Biochemist: Which surface of the target, a bacterial hydroxyacid dehydrogenase, does this minibinder cover?

Structural biologist: A helical patch and a neighbouring proline-rich loop. All structures and binding effects we discuss are computed, not measured.

Biochemist: The target sequence is: MKILLLENIHEDAVDLLSKAGSVHLIENLDPESVKSQFVDSSAVITRGRGRINRDCLLAGARLKCLARCGAGTDNIDVATATQLGLPVVFSPDGTTFGVAEHAIMLMLAVGRRLNLLDREVRNGNWEIRNRIGSGLELTGKTLGIMGLGRIGRRIAHLGEAFGMNVIYWSKTSRDDRYQFSDLETLFRRSDVLSISLSLNDETRGIADARLISLMKPTAILINTARGEMVDEGALCRALMEKRLAGAGIDVMSAEPPPRDHPLFNLDNVVITPHVAVLTDVTYRKMCVDTVEQVVNILQGRTPDIHHIRNPEVVSK

The starting binder, our first template, is: MTELEKAEELIEKLSEAIEKGADSKKIIELKIDVVEQYIKVVQGGDVDDFDDLYERVDEVLEMGR

Co-folded model of the target and the binder:
């Protein structure tokens, strides 16, 4: 059985897959090359690189499953996979701790202006200490959580450990430990706004220019979810015009972004290249947990339904 | 006009503004316009040569540094 990787995954996961079939790493993501490699594949695995669209799925006559090593499945056409009876394997819980820690790192780095201060010292400028002003101290501040899933709850818990006051918005989730708020109130009241939504048609562009304009000029925005949730042009303008104090972002609306993107020259923006999950524990866990279910499916065993994005295709 | 054609027009507009020595505020606004339009093209998914568009966008943004 052929197992296609659209990108490298943790070596322990590759070792597991090699026991179930021949593992092949794709050479490029040209759409015709990707489609042609689906034809004889029994499973296709990604960490978010590439797009598994309808044309690929229809070409994959031997497919038994698709997999995303991660919590999101927005690069997979789950609706078409479901119509074809193809389970979509994912890791719903495997990303929680790594991503939550990354969100905390970004809010501290932005609030204390770590990237600027570190660069100034390395350039011989100790006297920046006399001009930098005071940083943001988290104690007593309001932490707004946009999306209260497993990651959002973990960030909320960590924010409370810093002495922050947590408010949240979620479409469907409710948690009596934290104060629910509508989106306008969330944007108006947050000193730190952290986005942990899943990307879908309802959440695409949800942090639009109007909502961004409601944020305090002293507030910071943290995005470890998907770049497409935020009107990136509006965010750029707010940051450049100092209508927003800073941002910490691990995701962009286009990845890779242009190398001279306007945000990259701003001292109040910290950007990481979609690596929130790339920790020793989280990276291994999300890959191994996912691949274990892929191996189950390929060997004719019943997968754990908790790791199936479209569970209806398994229970039927 | 297609989203790709809009992107090409904005790239040219930014290039011309840089060559004519437009002020830095105007250059920054045009950079944002180019990036916004590039995102629309990429998210639309119907461009035959994304690598060419990426390099052209990156080149014009670098010109305005």
């Amino acid at each position: 059985m052929k197992i296609l990787l659209l990108e490298n995954i943790h070596e322990d996961a590759v070792d597991l897959l090699s026991k179930a079939g021949s593992v092949h790493l794709i050479e490029n993501l040209d759409p015709e090359s990707v489609k042609s490699q689906f034809v004889d594949s029994s499973a296709v695995i990604t960490r978010g690189r590439g797009r598994i669209n309808r044309d690929c799925l229809l070409a994959g006559a031997r497919l038994k499953c698709l997999a995303r090593c991660g919590a999101g499945t927005d690069n997979i056409d789950v609706a078409t996979a479901t119509q074809l009876g193809l389970p979509v394997v994912f890791s719903p819980d495997g990303t929680t701790f790594g991503v939550a820690e990354h969100a905390i790192m970004l809010m501290l780095a932005v609030g204390r202006r770590l990237n600027l201060l570190d660069r100034e010292v390395r350039n011989g400028n100790w006297e920046i200490r006399n001009r930098i002003g005071s940083g943001l101290e988290l104690t007593g501040k309001t932490l707004g959580i946009m999306g209260l899933g497993r990651i959002g709850r973990r960030i909320a818990h960590l924010g409370e450990a810093f002495g922050m006051n947590v408010i949240y918005w979620s479409k469907t989730s409710r948690d009596d430990r934290y104060q629910f708020s509508d989106l306008e109130t969330l944007f108006r009241r947050s000193d730190v706004l952290s986005i942990s939504l899943s990307l879908n048609d309802e959440t695409r562009g949800i942090a639009d220019a109007r909502l961004i304009s409601l944020m305090k000029p002293t507030a910071i925005l943290i995005n470890t979810a998907r770049g497409e949730m935020v009107d990136e042009g509006a965010l750029c303008r707010a940051l450049m015009e100092k209508r927003l104090a800073g941002a910490g972002i691990d995701v962009m609306s286009a990845e890779p972004p242009p190398r001279d993107h306007p945000l990259f020259n701003l001292d109040n923006v910290v950007i990481t290249p979609h690596v929130a999950v790339l920790t020793d524990v989280t990276y291994r866990k999300m890959c191994v947990d996912t691949v274990e279910q892929v191996v189950n499916i390929l060997q004719g065993r019943t997968p754990d339904i908790h790791h199936i994005r479209n569970p209806e295709v398994v229970s039927k | 006009m297609t989203e790709l054609e809009k992107a090409e027009e904005l790239i040219e507009k930014l290039s011309e503004a840089i060559e004519k020595g437009a002020d830095s505020k105007k250059i920054i606004e045009l950079k944002i316009d180019v990036v916004e339009q590039y995102i629309k093209v990429v998210q639309g998914g119907d461009v035959d040569d994304f690598d060419d568009l990426y390099e052209r966008v990156d080149e014009v943004l670098e010109m305005g540094r």

I32L, in binder helix 2: keep or toss, binding-wise?

Structural biologist: Either; predicted binding is about the same. Neither isomer gives the binder a reliable placement on the target. The template stays.

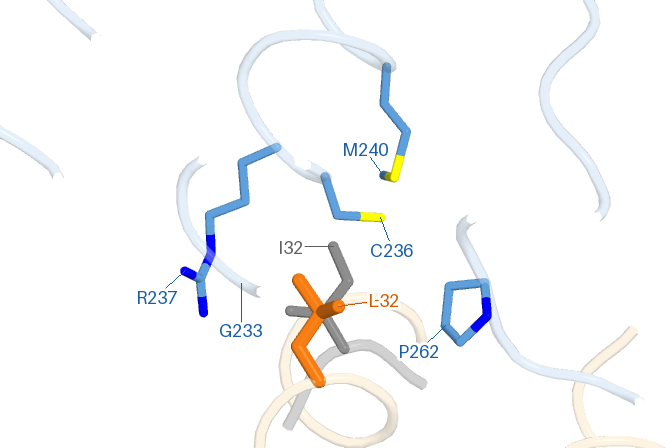
I32L near target G233, C236, R237, M240 and P262, with the old side chain gray, the new orange and target residues blue. The close-ups each come from a single predicted structure, whose polar contacts are dashed; the description keeps to bonds found in a majority of the models.

Biochemist: Is V35H in helix 2, with E55W in helix 3, likely to harm binding?

Structural biologist: Yes, likely harmful, so we drop both. Docking is uncertain before and after, leaving no contacts to explain why.

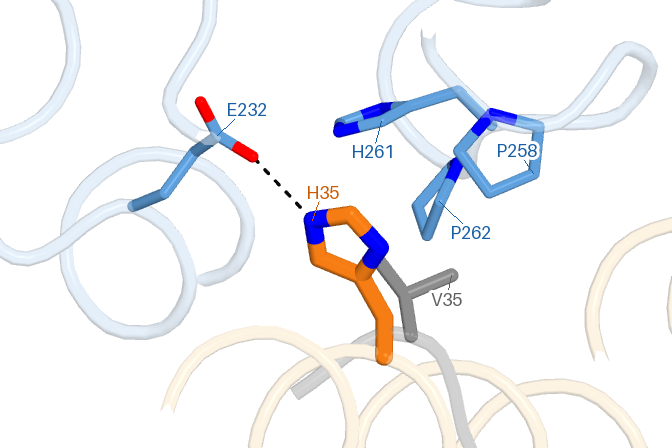
V35H near target E232, P258, H261 and P262.

Biochemist: Do I28F and M63R make the binder stickier?

Structural biologist: Yes, predicted stickier, and this becomes the template. The binder now has a defined position, with F28 in helix 2 against target C236, M240, P262 and L266. R63 in helix 3 makes no lasting contact. The larger ring plausibly fills that hydrophobic patch better, though neither replacement is tested alone.

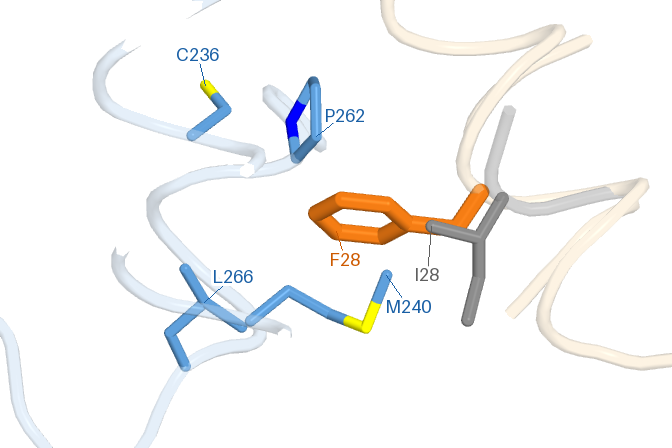
I28F near target C236, M240, P262 and L266.

Biochemist: What's the verdict on L61S with E62F, in helix 3?

Structural biologist: Unfavourable, with weaker predicted binding, so neither stays. Binder L61 rests on target P258 and D260, and binder E62 lies against that same aspartate. The variant loses its clear placement; perhaps losing leucine's bulk outweighs removing a charge repulsion.

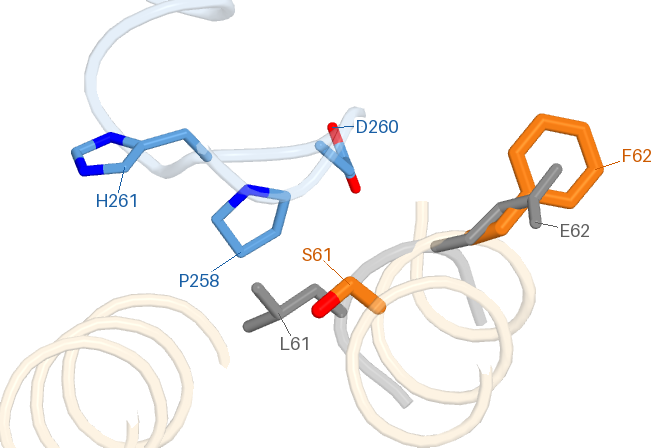
L61S and E62F near target P258, D260 and H261.

Biochemist: Y54W with D58Y, also in helix 3: keep or toss?

Structural biologist: Toss; modelled binding worsens greatly. Binder Y54 lies along target P256, P257 and P258, hydrogen-bonding to the middle proline's backbone. Binder D58 bonds to the backbone of target R259 and D260 and salt-bridges that arginine. The variant no longer docks convincingly, possibly because larger rings crowd this loop.

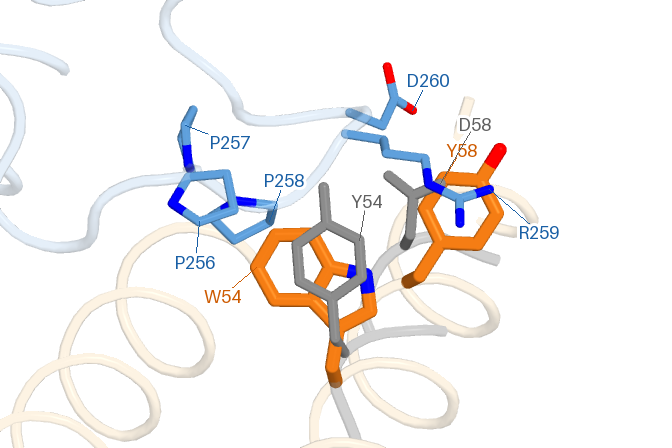
Y54W and D58Y near target P256 through D260.

Biochemist: Are I32M and E55L likely to hurt?

Structural biologist: Yes, binding is expected to suffer, so the template stands. Binder I32 sits against target G233, C236 and R237, while binder E55 salt-bridges target R259. Leucine cannot make that bridge, and flexible methionine may fit less snugly, but the variant's placement is too uncertain to tell.

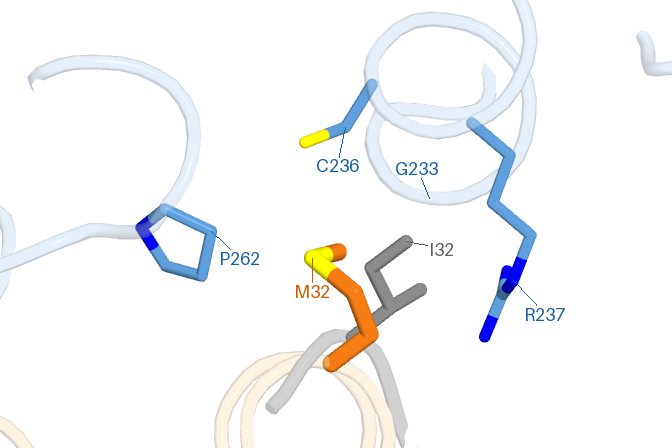
I32M near target G233, C236, R237 and P262.

Biochemist: Does S24K, in helix 2, make it stickier?

Structural biologist: No, about equally sticky in the prediction, so it isn't adopted. Neither side chain steadily touches the target. Binder K25 gains a salt bridge to target E241, without evident benefit.

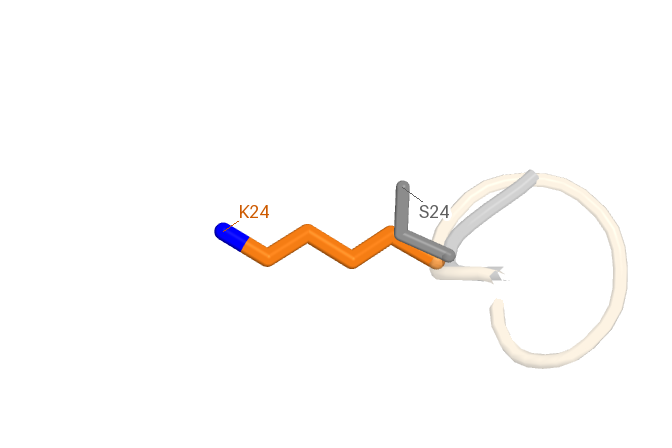
S24K, with no target residue close enough to draw.

Biochemist: And the verdict on E62K with R65H?

Structural biologist: Neutral; computed binding is essentially unchanged, and we retain the template. Binder K62 still touches target D260, without glutamate's repulsion. At the binder's tail, H65 trades arginine's salt bridge to that aspartate for a hydrogen bond and packing. The effects may cancel.

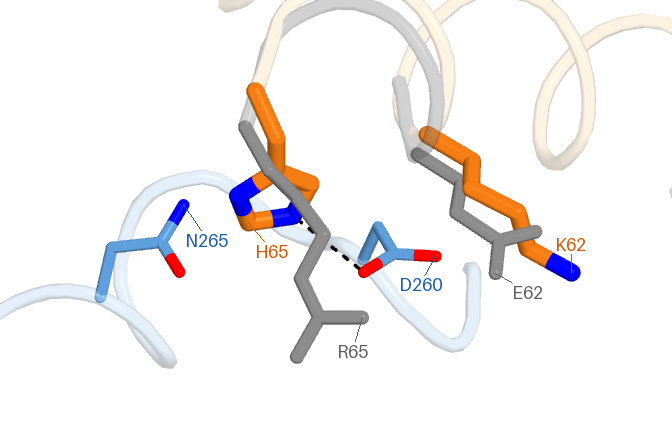
R65H and E62K near target D260 and N265.

Biochemist: E29K with V35H, both in helix 2: keep or toss?

Structural biologist: Toss; predicted binding is far weaker, with no dependable docking. Binder E29 salt-bridges target R237, albeit near the like-charged target E241, and binder V35 nestles against target H261 and P262. Lysine could repel the arginine, and polar histidine may suit valine's spot poorly. Both variants containing V35H fare worse, but neither isolates it.

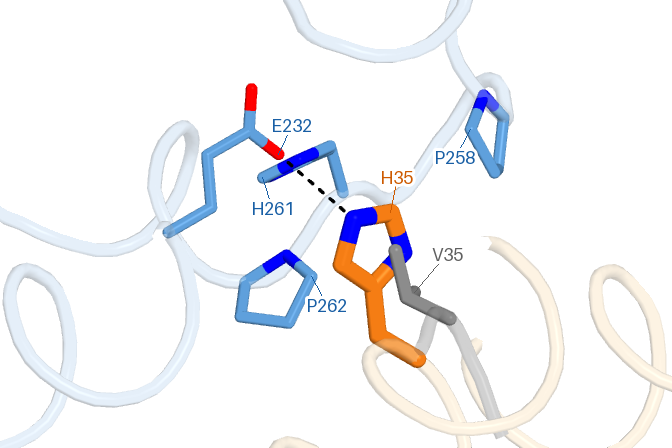
V35H beside target E232, P258, H261 and P262.

Biochemist: Are E36V and Q43H, in the same helix, likely to be harmful?

Structural biologist: No, likely beneficial, and both enter the template. Binder Q43 only grazes target E228 and S253, whereas H43 packs against both and hydrogen-bonds to the serine's backbone. Binder V36 just brushes target G233, giving up glutamate's salt bridge to target R237 but also its repulsion with target D231. Meanwhile, binder F28 loses touch with target C236. The histidine's contacts, the charge relief or both could explain the gain.

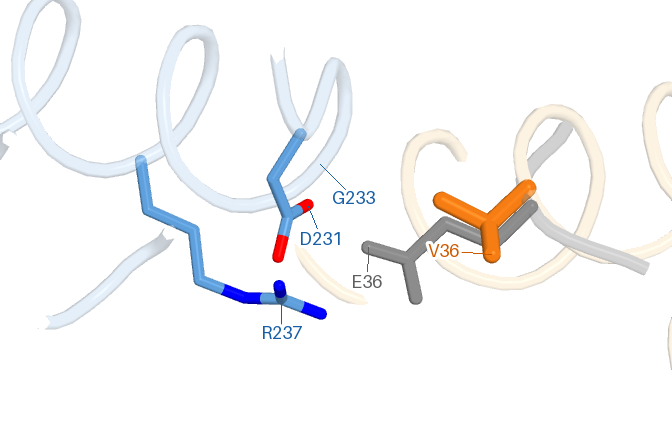
E36V near target D231, G233 and R237.

Biochemist: Does D58S make the binder stickier?

Structural biologist: Yes, predicted to be much stickier, making this the template. Serine gives up the salt bridge to target R259 and the backbone bond to target D260, but still packs against the arginine and bonds to its backbone. It also removes a negative charge beside target D260, which now pairs with binder K31. Binder E62 leaves that aspartate's vicinity and leans on target R259, and binder I32 reaches target P262. My inference is that serine relieves repulsion while staying small enough to fit, as the earlier tyrosine may not.

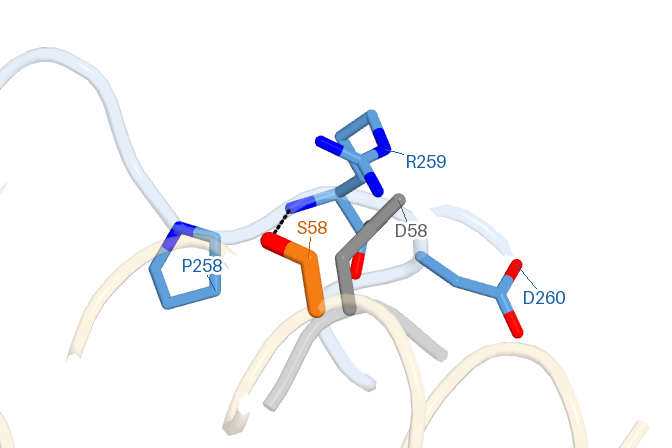
D58S near target P258, R259 and D260.

Biochemist: What's the verdict on Y38F with E55Y?

Structural biologist: Unfavourable; modelled binding weakens, so we keep neither. In binder helix 2, either ring at 38 contacts target A254 and P258. Binder Y55, however, only skims target R259, where glutamate forms a salt bridge. That loss is the likelier cause, consistent with the other variants replacing E55, although each carries a second replacement.

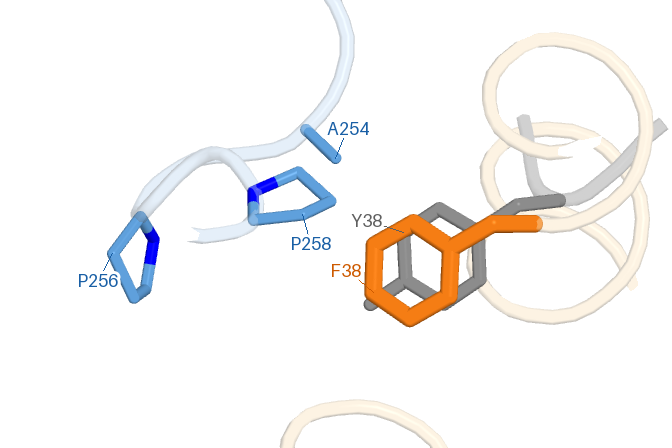
Y38F near target A254, P256 and P258.

Biochemist: F28M with E62M: keep or toss?

Structural biologist: Toss; computed binding worsens. Binder M28 holds target M240 and P262 but misses target L266, which phenylalanine reaches. Binder M62 rests on target D260 in place of glutamate's bridge to target R259, and binder K31 loses its bridge too. Reduced packing and lost charge pairs could both contribute.

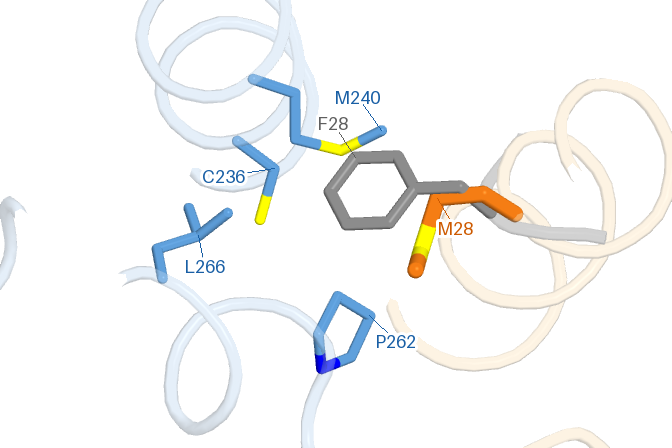
F28M near target C236, M240, P262 and L266.

Biochemist: Is Y38F with L61Y likely to harm binding?

Structural biologist: Yes, likely harmful, so the template stays. Binder F38 again preserves its contacts. Where binder L61 touches only target D260, tyrosine adds target P258, H261 and P262, while binder V35 shifts from the latter two onto target P258. Tyrosine may displace useful valine packing, but I can't exclude a cost from the missing hydroxyl at 38.

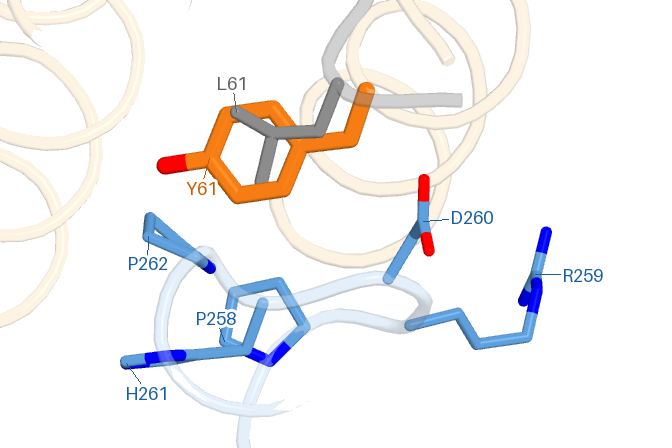
L61Y near target P258 through P262.

Biochemist: Which design comes out best overall?

Structural biologist: The one carrying I28F, E36V, Q43H, D58S and M63R, predicted to bind far better than the start: MTELEKAEELIEKLSEAIEKGADSKKIFELKIDVVVQYIKVVHGGDVDDFDDLYERVSEVLERGR

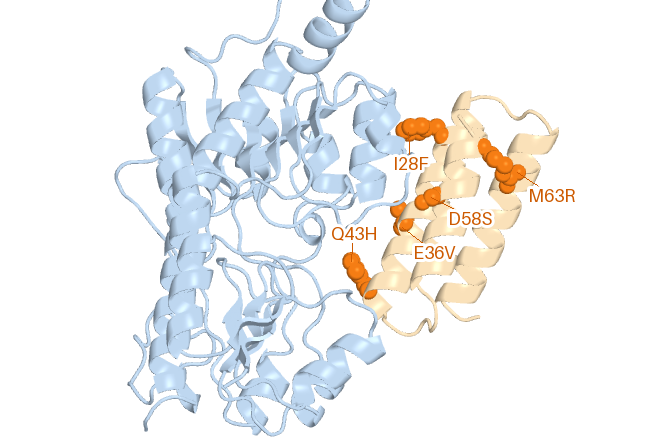
The final complex, with the target pale blue, the binder pale orange and side chains that differ from the start as orange spheres.

Biochemist: So what does this target want from a binder?

Structural biologist: The predictions favor a hydrophobic face on binder helix 2: aromatic F28 and aliphatic I32 and V35 around target P262, with Y38 and I39 alongside. They also favor H43, bonding to the backbone of target S253, together with V36. On binder helix 3, Y54 and V57 meet the target's prolines, and the clearest single lesson is a small, uncharged hydrogen-bonding residue at 58.

The favored charges pair binder E29 and D33 with target R237, binder E55 and E62 with target R259, and binder K31 and R65 with target D260. Avoid aspartate at binder position 58. More tentatively, since the evidence comes from paired replacements, avoid histidine at 35, losing the acid at 55, and adding bulky rings against the target loop.